# Tuning a minibinder against an Agenet domain-containing protein

The target is an Agenet domain-containing protein from Pentapetalae.

Target sequence: MAFKLNDLVEICKKEERFSGVYYTAILLAAVGRKRYLVRYENRFNEDGSRFLTEAVDSDEIRPSPPQPSGYNFAVAERVEAFVDFAWRVGTVIRKVDPNYYVKLDCNGKEHHCPFFKVRRHLEWQNGTWLSPATGSESSQENRSERGDQPEDPGN

Starting binder: NNDNLDDGDYTMLELLEFAGLTEDVLDYFEISEIAEMTRIYQSGLSAKEKVAAFKRMIAKKFQ

A model of the two together, with the target as the first chain:
């Protein structure tokens, strides 16, 4: 699935502090073989006058997920909560209808989340949305099993 | 004056950097202007001509 100019995308930087943290951005250009120029929708540049523009690697980009909000989540379900300008992976600890308490992976803290700031946790892999709830706890790297070759070894 | 710009294959990001369009400078350009940069990059112009066009965009934006 190819990204196009003006697509709404999500950025998860490779740096450890951004693991499981997805910022919304607009795709501006393909600027290299595996490089895209994006502009964030809610991250500002150094002087605060403009939204931040950044070149990112293609493996740091995903499309907007198909259901960004409006889901009935169970306790212990893996979700993403919108906190501090980003969707952050976490686990539903408690439900207080219609809202949730979500423990965030990034800082280990519980956060009270209105229902519209919680969405299903999905992973983007090889052009496909995957739900990690299916057996992902026992080191299920369904694409990293030794019998399977990645299809892009073409350097 | 662009003595390091041969007829090599340059990425768009490399040519932008040669022209002075670093990420922080790009913050000040509108989406339509960045789309114009893509069109210039995809044109049949030489790398030197593309960099010159990008420099003109900087001059227009800030002067």
């Amino acid at each position: 699935m190819a990204f196009k100019l003006n697509d709404l995308v999500e950025i998860c930087k490779k740096e450890e502090r951004f693991s499981g943290v997805y910022y919304t951005a607009i795709l501006l250009a393909a600027v290299g073989r595996k490089r895209y120029l994006v502009r964030y929708e809610n991250r500002f540049n150094e002087d605060g006058s403009r939204f931040l523009t950044e070149a990112v690697d293609s493996d740091e980009i995903r499309p907007s997920p198909p259901q960004p909000s409006g889901y009935n989540f169970a306790v212990a379900e893996r979700v993403e909560a919108f906190v501090d300008f980003a969707w952050r992976v976490g686990t539903v600890i408690r439900k207080v209808d219609p809202n949730y308490y979500v423990k965030l992976d990034c800082n280990g803290k519980e956060h009270h989340c209105p229902f519209f700031k919680v969405r299903r946790h999905l992973e983007w892999q090889n052009g496909t949305w995957l739900s990690p709830a299916t057996g992902s706890e026992s080191s299920q790297e369904n694409r990293s099993e030794r019998g399977d070759q990645p299809e892009d070894p073409g350097n | 004056n662009n003595d390091n710009l041969d007829d090599g294959d340059y990425t768009m990001l490399e040519l932008l950097e040669f022209a002075g369009l670093t990420e922080d400078v790009l913050d000040y350009f509108e989406i339509s202007e960045i789309a114009e940069m893509t069109r210039i990059y995809q044109s049949g112009l030489s790398a030197k001509e593309k960099v010159a066009a990008f420099k003109r965009m900087i001059a227009k934006k800030f002067q």

Every structure and binding outcome here is a computed prediction, and none comes from a lab measurement.

## Round 1: Leu26 and Glu30

With methionine in place of the binder's Leu26 and lysine in place of Glu30, the complex shows impaired predicted binding. Met26 keeps the backbone hydrogen bond to target Arg39 but loses leucine's contact with target Leu37. Position 30 only grazes Arg39 either way. Lost packing is a plausible cause, though the mutations aren't separated.

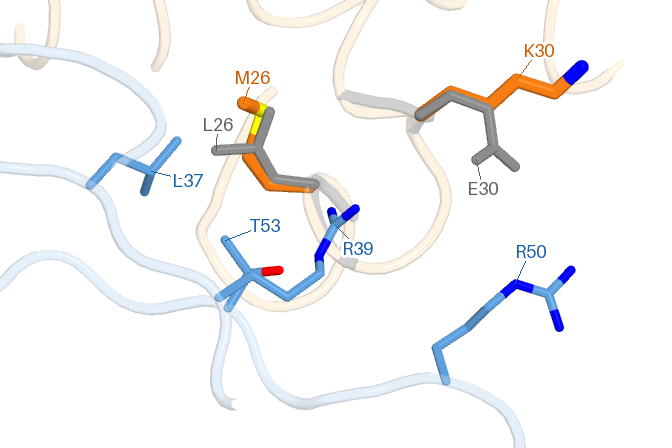
Met26 and Lys30 near target Leu37, Arg39, Arg50 and Thr53, with old side chains gray, new ones orange and target residues blue. Each close-up shows one of several predicted models, with close polar atoms joined by dashes; the text counts only contacts that most of the models share.

## Round 2: Phe29

The mutation is glutamate in place of Phe29, and predicted binding is greatly weakened. This loop residue hydrogen-bonds to target Arg39 through its backbone, and the variant cannot be placed reliably. Glutamate could make the same bond, so the ring may help shape the loop.

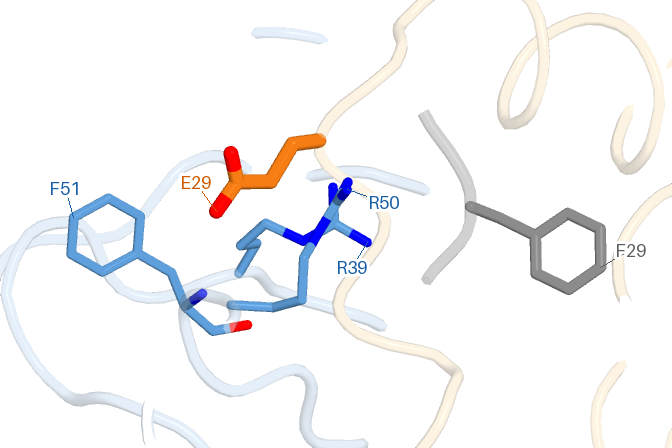
Glu29 overlaid on the earlier pose, near target Arg39, Arg50 and Phe51.

## Round 3: Thr38

For glutamine in place of Thr38, predicted affinity is lower than the running best's. In helix 3, threonine brushes the target's Leu28 and Ala29, while glutamine settles against Ala29. A long polar side chain may suit this nonpolar patch poorly.

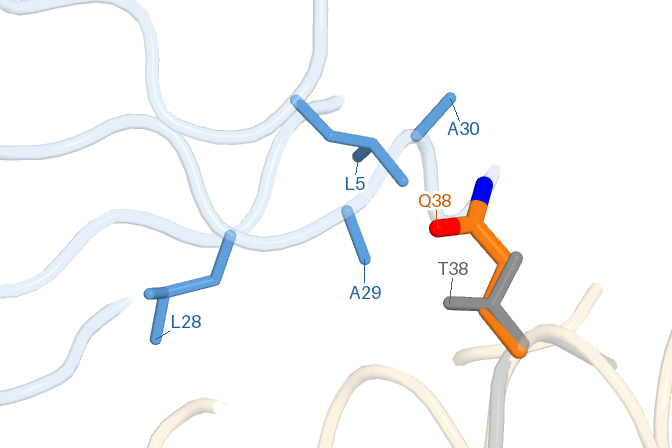
Gln38 near target Leu5, Leu28, Ala29 and Ala30.

## Round 4: Leu13

With histidine in place of Leu13, predicted binding is severely impaired. This helix 1 leucine rests against the target's Val31 and Ala55, and its backbone hydrogen-bonds to Val31's. The variant has no dependable pose, perhaps because a polar ring fits badly on that greasy surface.

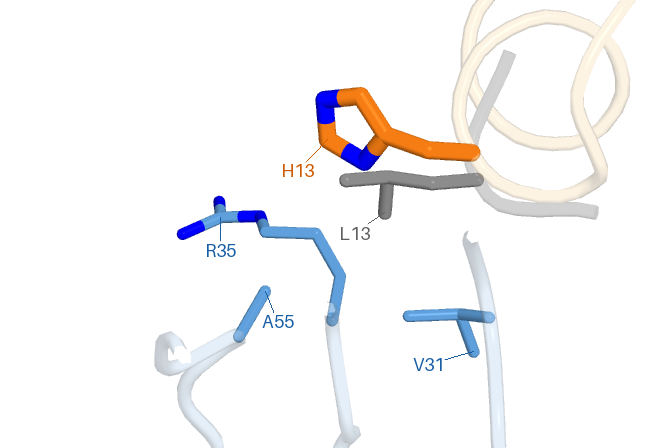
His13 overlaid on the earlier pose, near target Val31, Arg35 and Ala55.

## Round 5: Leu16

The mutation is phenylalanine in place of Leu16, and predicted binding improves, making this the running best. Leucine has no lasting contact with the target, whereas the larger ring just reaches target Val31. It may extend the hydrophobic patch around binder Met12 and Leu13.

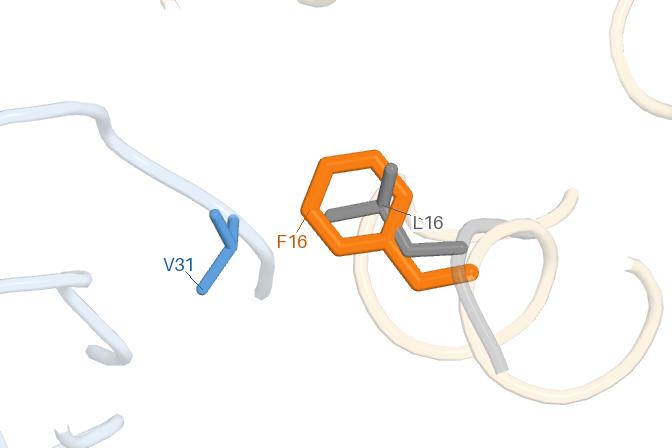
Phe16 beside target Val31.

## Round 6: Thr11 and Asp27

For aspartate in place of Thr11 and tyrosine in place of Asp27, predicted affinity is far lower. In the running best, Thr11 lies against target Gly32, while Asp27 hydrogen-bonds to the target's Asn45 and Thr53 and, through its backbone, Arg50. The variant's placement is uncertain, and either the new charge or the new bulk could be responsible.

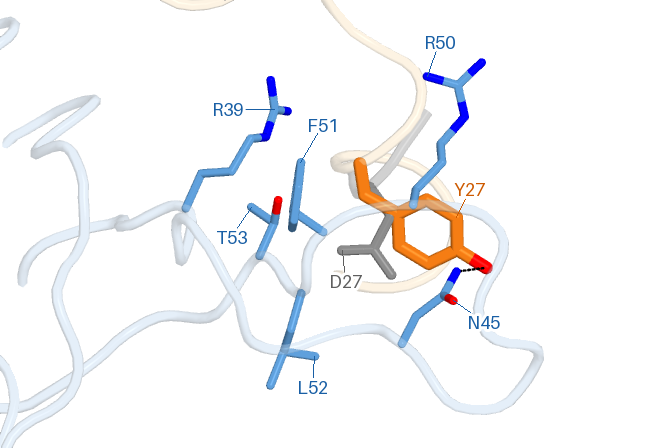
Tyr27 with target Arg39, Asn45 and Arg50 through Thr53.

## Round 7: Leu13 and Asp27

With phenylalanine in place of Leu13 and proline in place of Asp27, predicted binding is badly impaired. No trustworthy pose emerges. The ring may crowd target Val31 and Ala55, while proline lacks aspartate's hydrogen-bonding side chain and could distort helix 2.

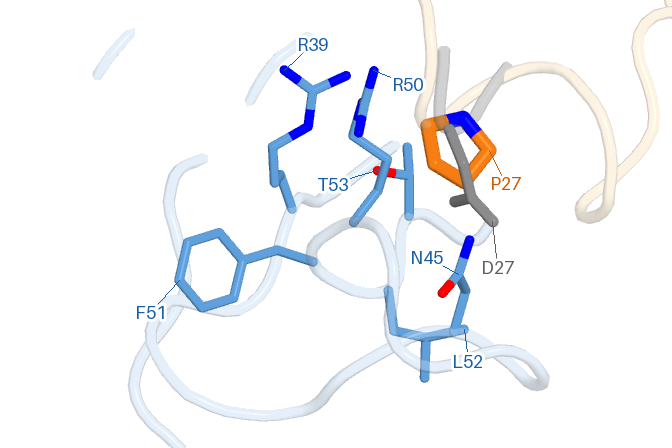
Pro27 with target Arg39, Asn45 and Arg50 through Thr53.

## Round 8: Thr11 and Glu23

The mutations are isoleucine in place of Thr11 and aspartate in place of Glu23, and predicted binding weakens sharply. Glu23 lies along target Glu54 and hydrogen-bonds to the backbone of target Ala55, which a shorter acid may not reach. Isoleucine also removes the hydroxyl just before helix 1. Without a reliable pose, both explanations stay open.

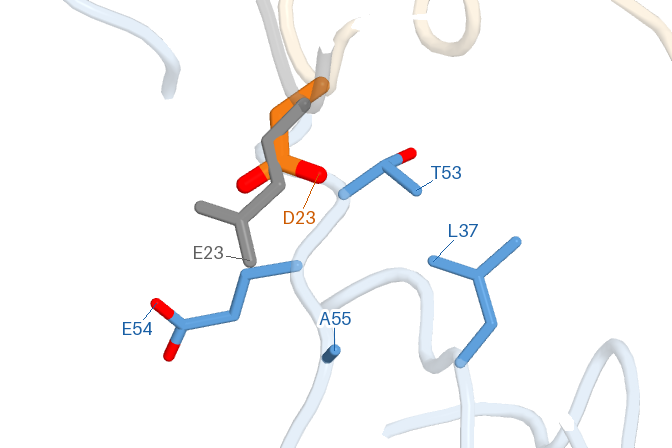
Asp23 with target Leu37, Thr53, Glu54 and Ala55.

## Round 9: Thr11 and Thr38

For serine in place of Thr11 and tyrosine in place of Thr38, predicted affinity is much lower. The binder adopts a different pose. Ser11 loses the contact with target Gly32, and Tyr38 leaves target Ala29 for the target's Tyr71, Asp97 and Pro98. The ring may be too large for the original arrangement, though serine could contribute.

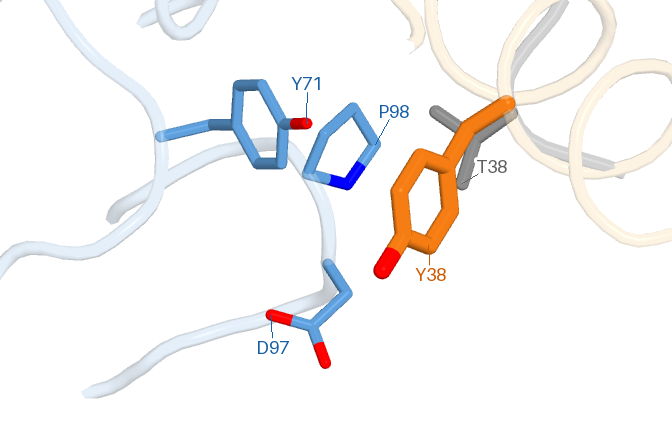
Tyr38 near target Tyr71, Asp97 and Pro98, with the old binder overlaid on the new pose.

## Round 10: Asp24 and Asp27

With arginine in place of Asp24 and serine in place of Asp27, the complex shows improved predicted binding and becomes the running best. Neither residue at 24 makes a steady target contact. Ser27 gives up aspartate's hydrogen bonds and nestles against target Arg50. Binder Tyr28 also loses its hydrogen bond to target Asp47, and binder Glu23 now sits close to the like-charged target Glu54.

These contacts don't explain the gain. One possibility is that a less acidic helix 2 suits the surface around Asp47 and Glu54.

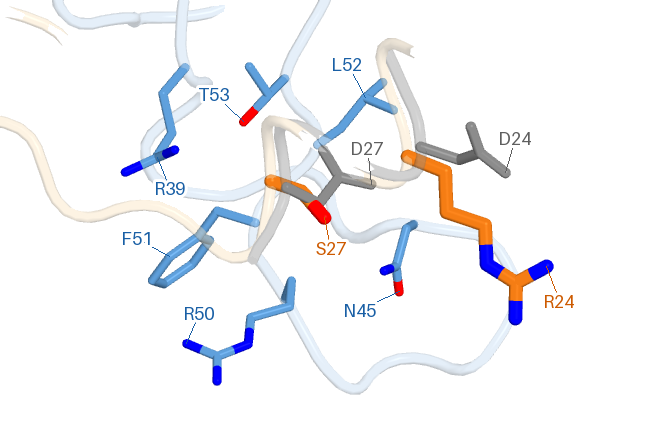
Ser27 and Arg24 with target Arg39, Asn45 and Arg50 through Thr53.

## Round 11: Thr38 and Ile58

The mutations are valine in place of Thr38 and lysine in place of Ile58, and predicted binding weakens. Valine skims target Ala29 just as threonine does, and position 58, in helix 4, stays off the target. Binder Ser27 loses its contact with target Arg50, hinting at an indirect shift.

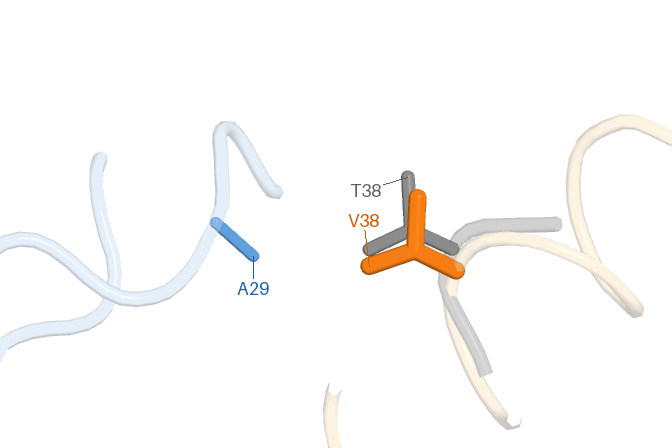
Val38 beside target Ala29.

## Round 12: Asp9

For asparagine in place of Asp9, predicted affinity is similar to that of the running best, which stays. Neither residue engages the target steadily, so this loop charge seems to matter little.

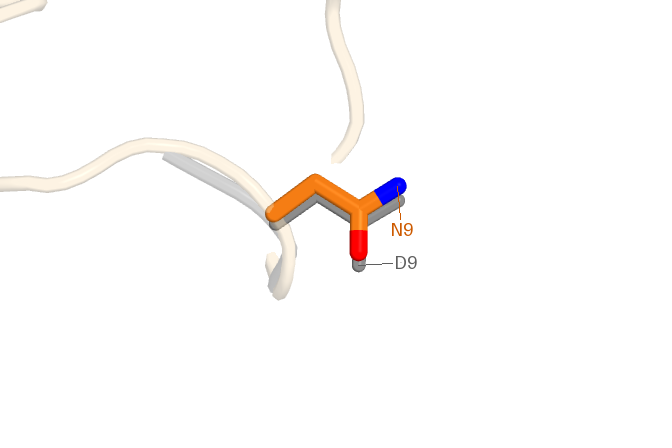
Asn9, with no target residue close enough to draw.

## Round 13: Tyr28

With leucine in place of the binder's Tyr28, predicted binding is heavily impaired. Tyrosine lies against target Arg50, whereas leucine hardly reaches it, and binder Ser27 loses its hold there too. A broad aromatic ring probably supports arginine better than a short branched chain does.

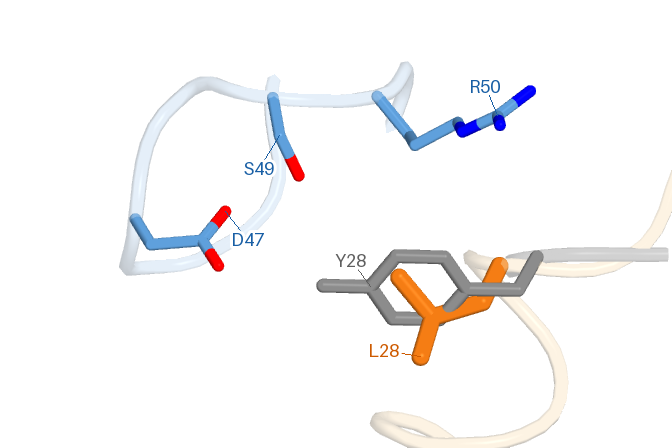
Binder Leu28 near target Asp47, Ser49 and Arg50.

## Round 14: Leu26 and Ile34

The mutations are tyrosine in place of Leu26 and tryptophan in place of Ile34, and predicted binding is far weaker. Both rings keep their predecessors' packing, against target Leu37 and, for Trp34, target Leu28, and both also reach target Thr53. Binder Leu13 gains contact with target Arg35.

However, position 26 loses its backbone bond to target Arg39, and Ser27 trades the target's Arg50 for Asn45 and Thr53. The extra bulk seems to push helix 2 out of position.

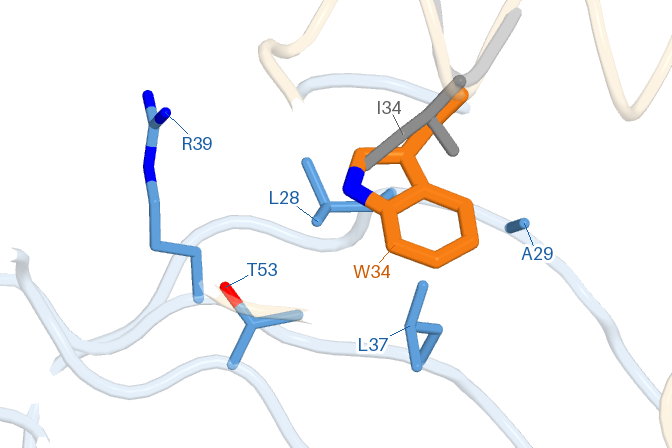
Trp34 near target Leu28, Ala29, Leu37, Arg39 and Thr53.

## Round 15: Leu13 and Ser27

For methionine in place of Leu13 and threonine in place of Ser27, predicted affinity is lower. Met13 keeps its contacts with target Val31 but lets go of target Ala55. Thr27 adds hydrogen bonds to the target's Arg39, Arg50 and Thr53, plus packing against Asn45. The loss at Ala55 may outweigh these, or the new bonds may bring no benefit.

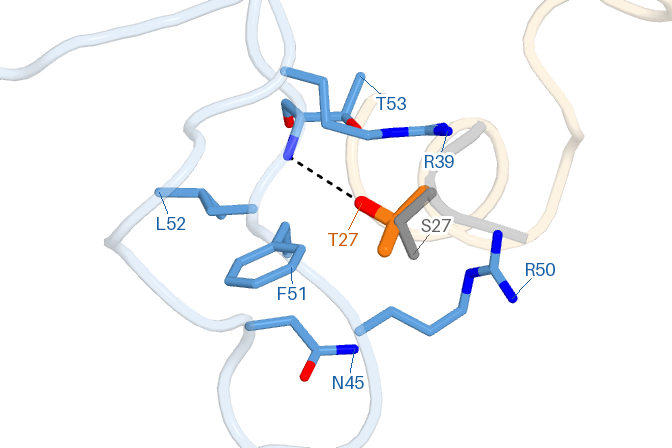
Thr27 with target Arg39, Asn45 and Arg50 through Thr53.

## Round 16: Gln42 and Ile58

With glutamate in place of Gln42 and lysine in place of Ile58, predicted binding improves, giving a new running best. Neither position holds a target contact before or after, so the interface offers no direct explanation. Lys58 also appears in the weaker variant of round 11, and neither mutation can be credited alone.

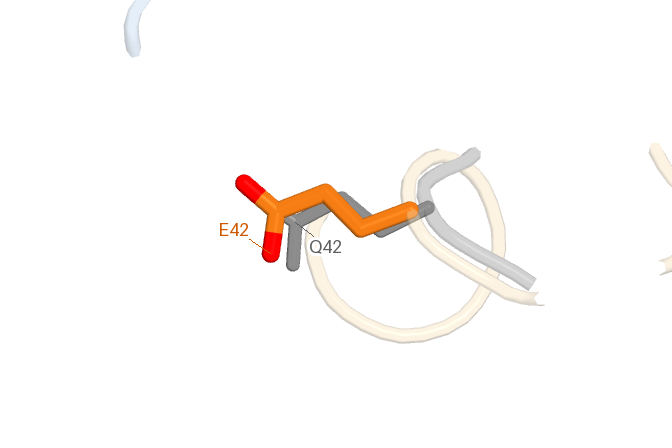
Glu42, with no target residue close enough to draw.

## Round 17: Met12 and Glu23

The mutations are aspartate in place of Met12 and tryptophan in place of Glu23, and predicted binding falls steeply. The variant has no convincing pose. Aspartate puts a charge where methionine covers target Val31. Tryptophan removes the like-charge pairing with target Glu54, but also the carboxylate that bonds to target Ala55's backbone.

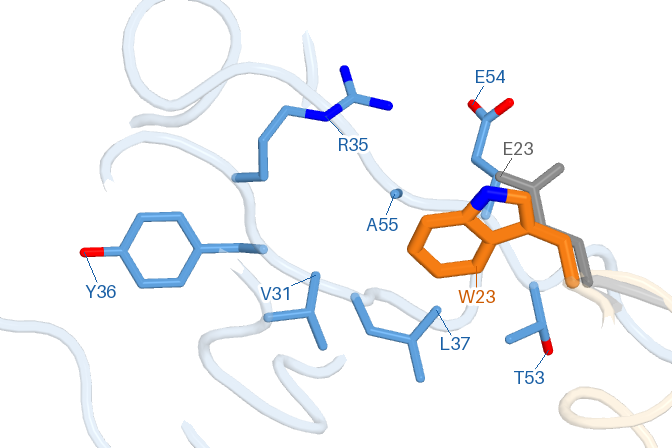
Trp23 overlaid on the earlier pose, near target Val31, Arg35 through Leu37 and Thr53 through Ala55.

## The best design

The round 16 design is the best overall, with a confidently modelled interface and far better predicted binding than the start. It carries Phe16, Arg24, Ser27, Glu42 and Lys58. In its model, Arg24 forms a salt bridge with target Asp47, a contact not seen when that mutation first appears.

Final binder: NNDNLDDGDYTMLELFEFAGLTERVLSYFEISEIAEMTRIYESGLSAKEKVAAFKRMKAKKFQ

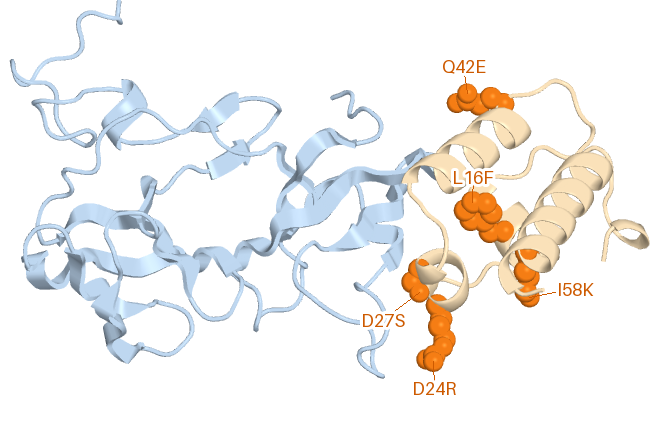
The final complex, with the target pale blue, the binder pale orange and side chains that differ from the start as orange spheres.

## What this target wants

The predictions favor hydrophobic cover for the target's exposed strands. Binder Met12 and Leu13 lie on target Val31 and hydrogen-bond to its backbone, with Phe16 helping alongside and Thr11 against target Gly32. Binder Leu26, Ile31 and Ile34 cover the target's Leu28 and Leu37.

At the polar edge, they favor an aromatic residue at binder position 28 and a small one at 27 against target Arg50, with arginine at 24 near target Asp47. They also favor keeping Glu23's reach to target Ala55, and Leu26 and Phe29, whose backbones bond to target Arg39.

The predictions argue against polar or charged replacements at binder positions 12, 13 and 29, and against replacing Thr38. Large rings at 13, 23, 26, 27, 34 and 38 all appear in much weaker predicted binders, though most are tested only in pairs. Extra contacts alone are a poor guide, since several variants gain them and still lose predicted affinity.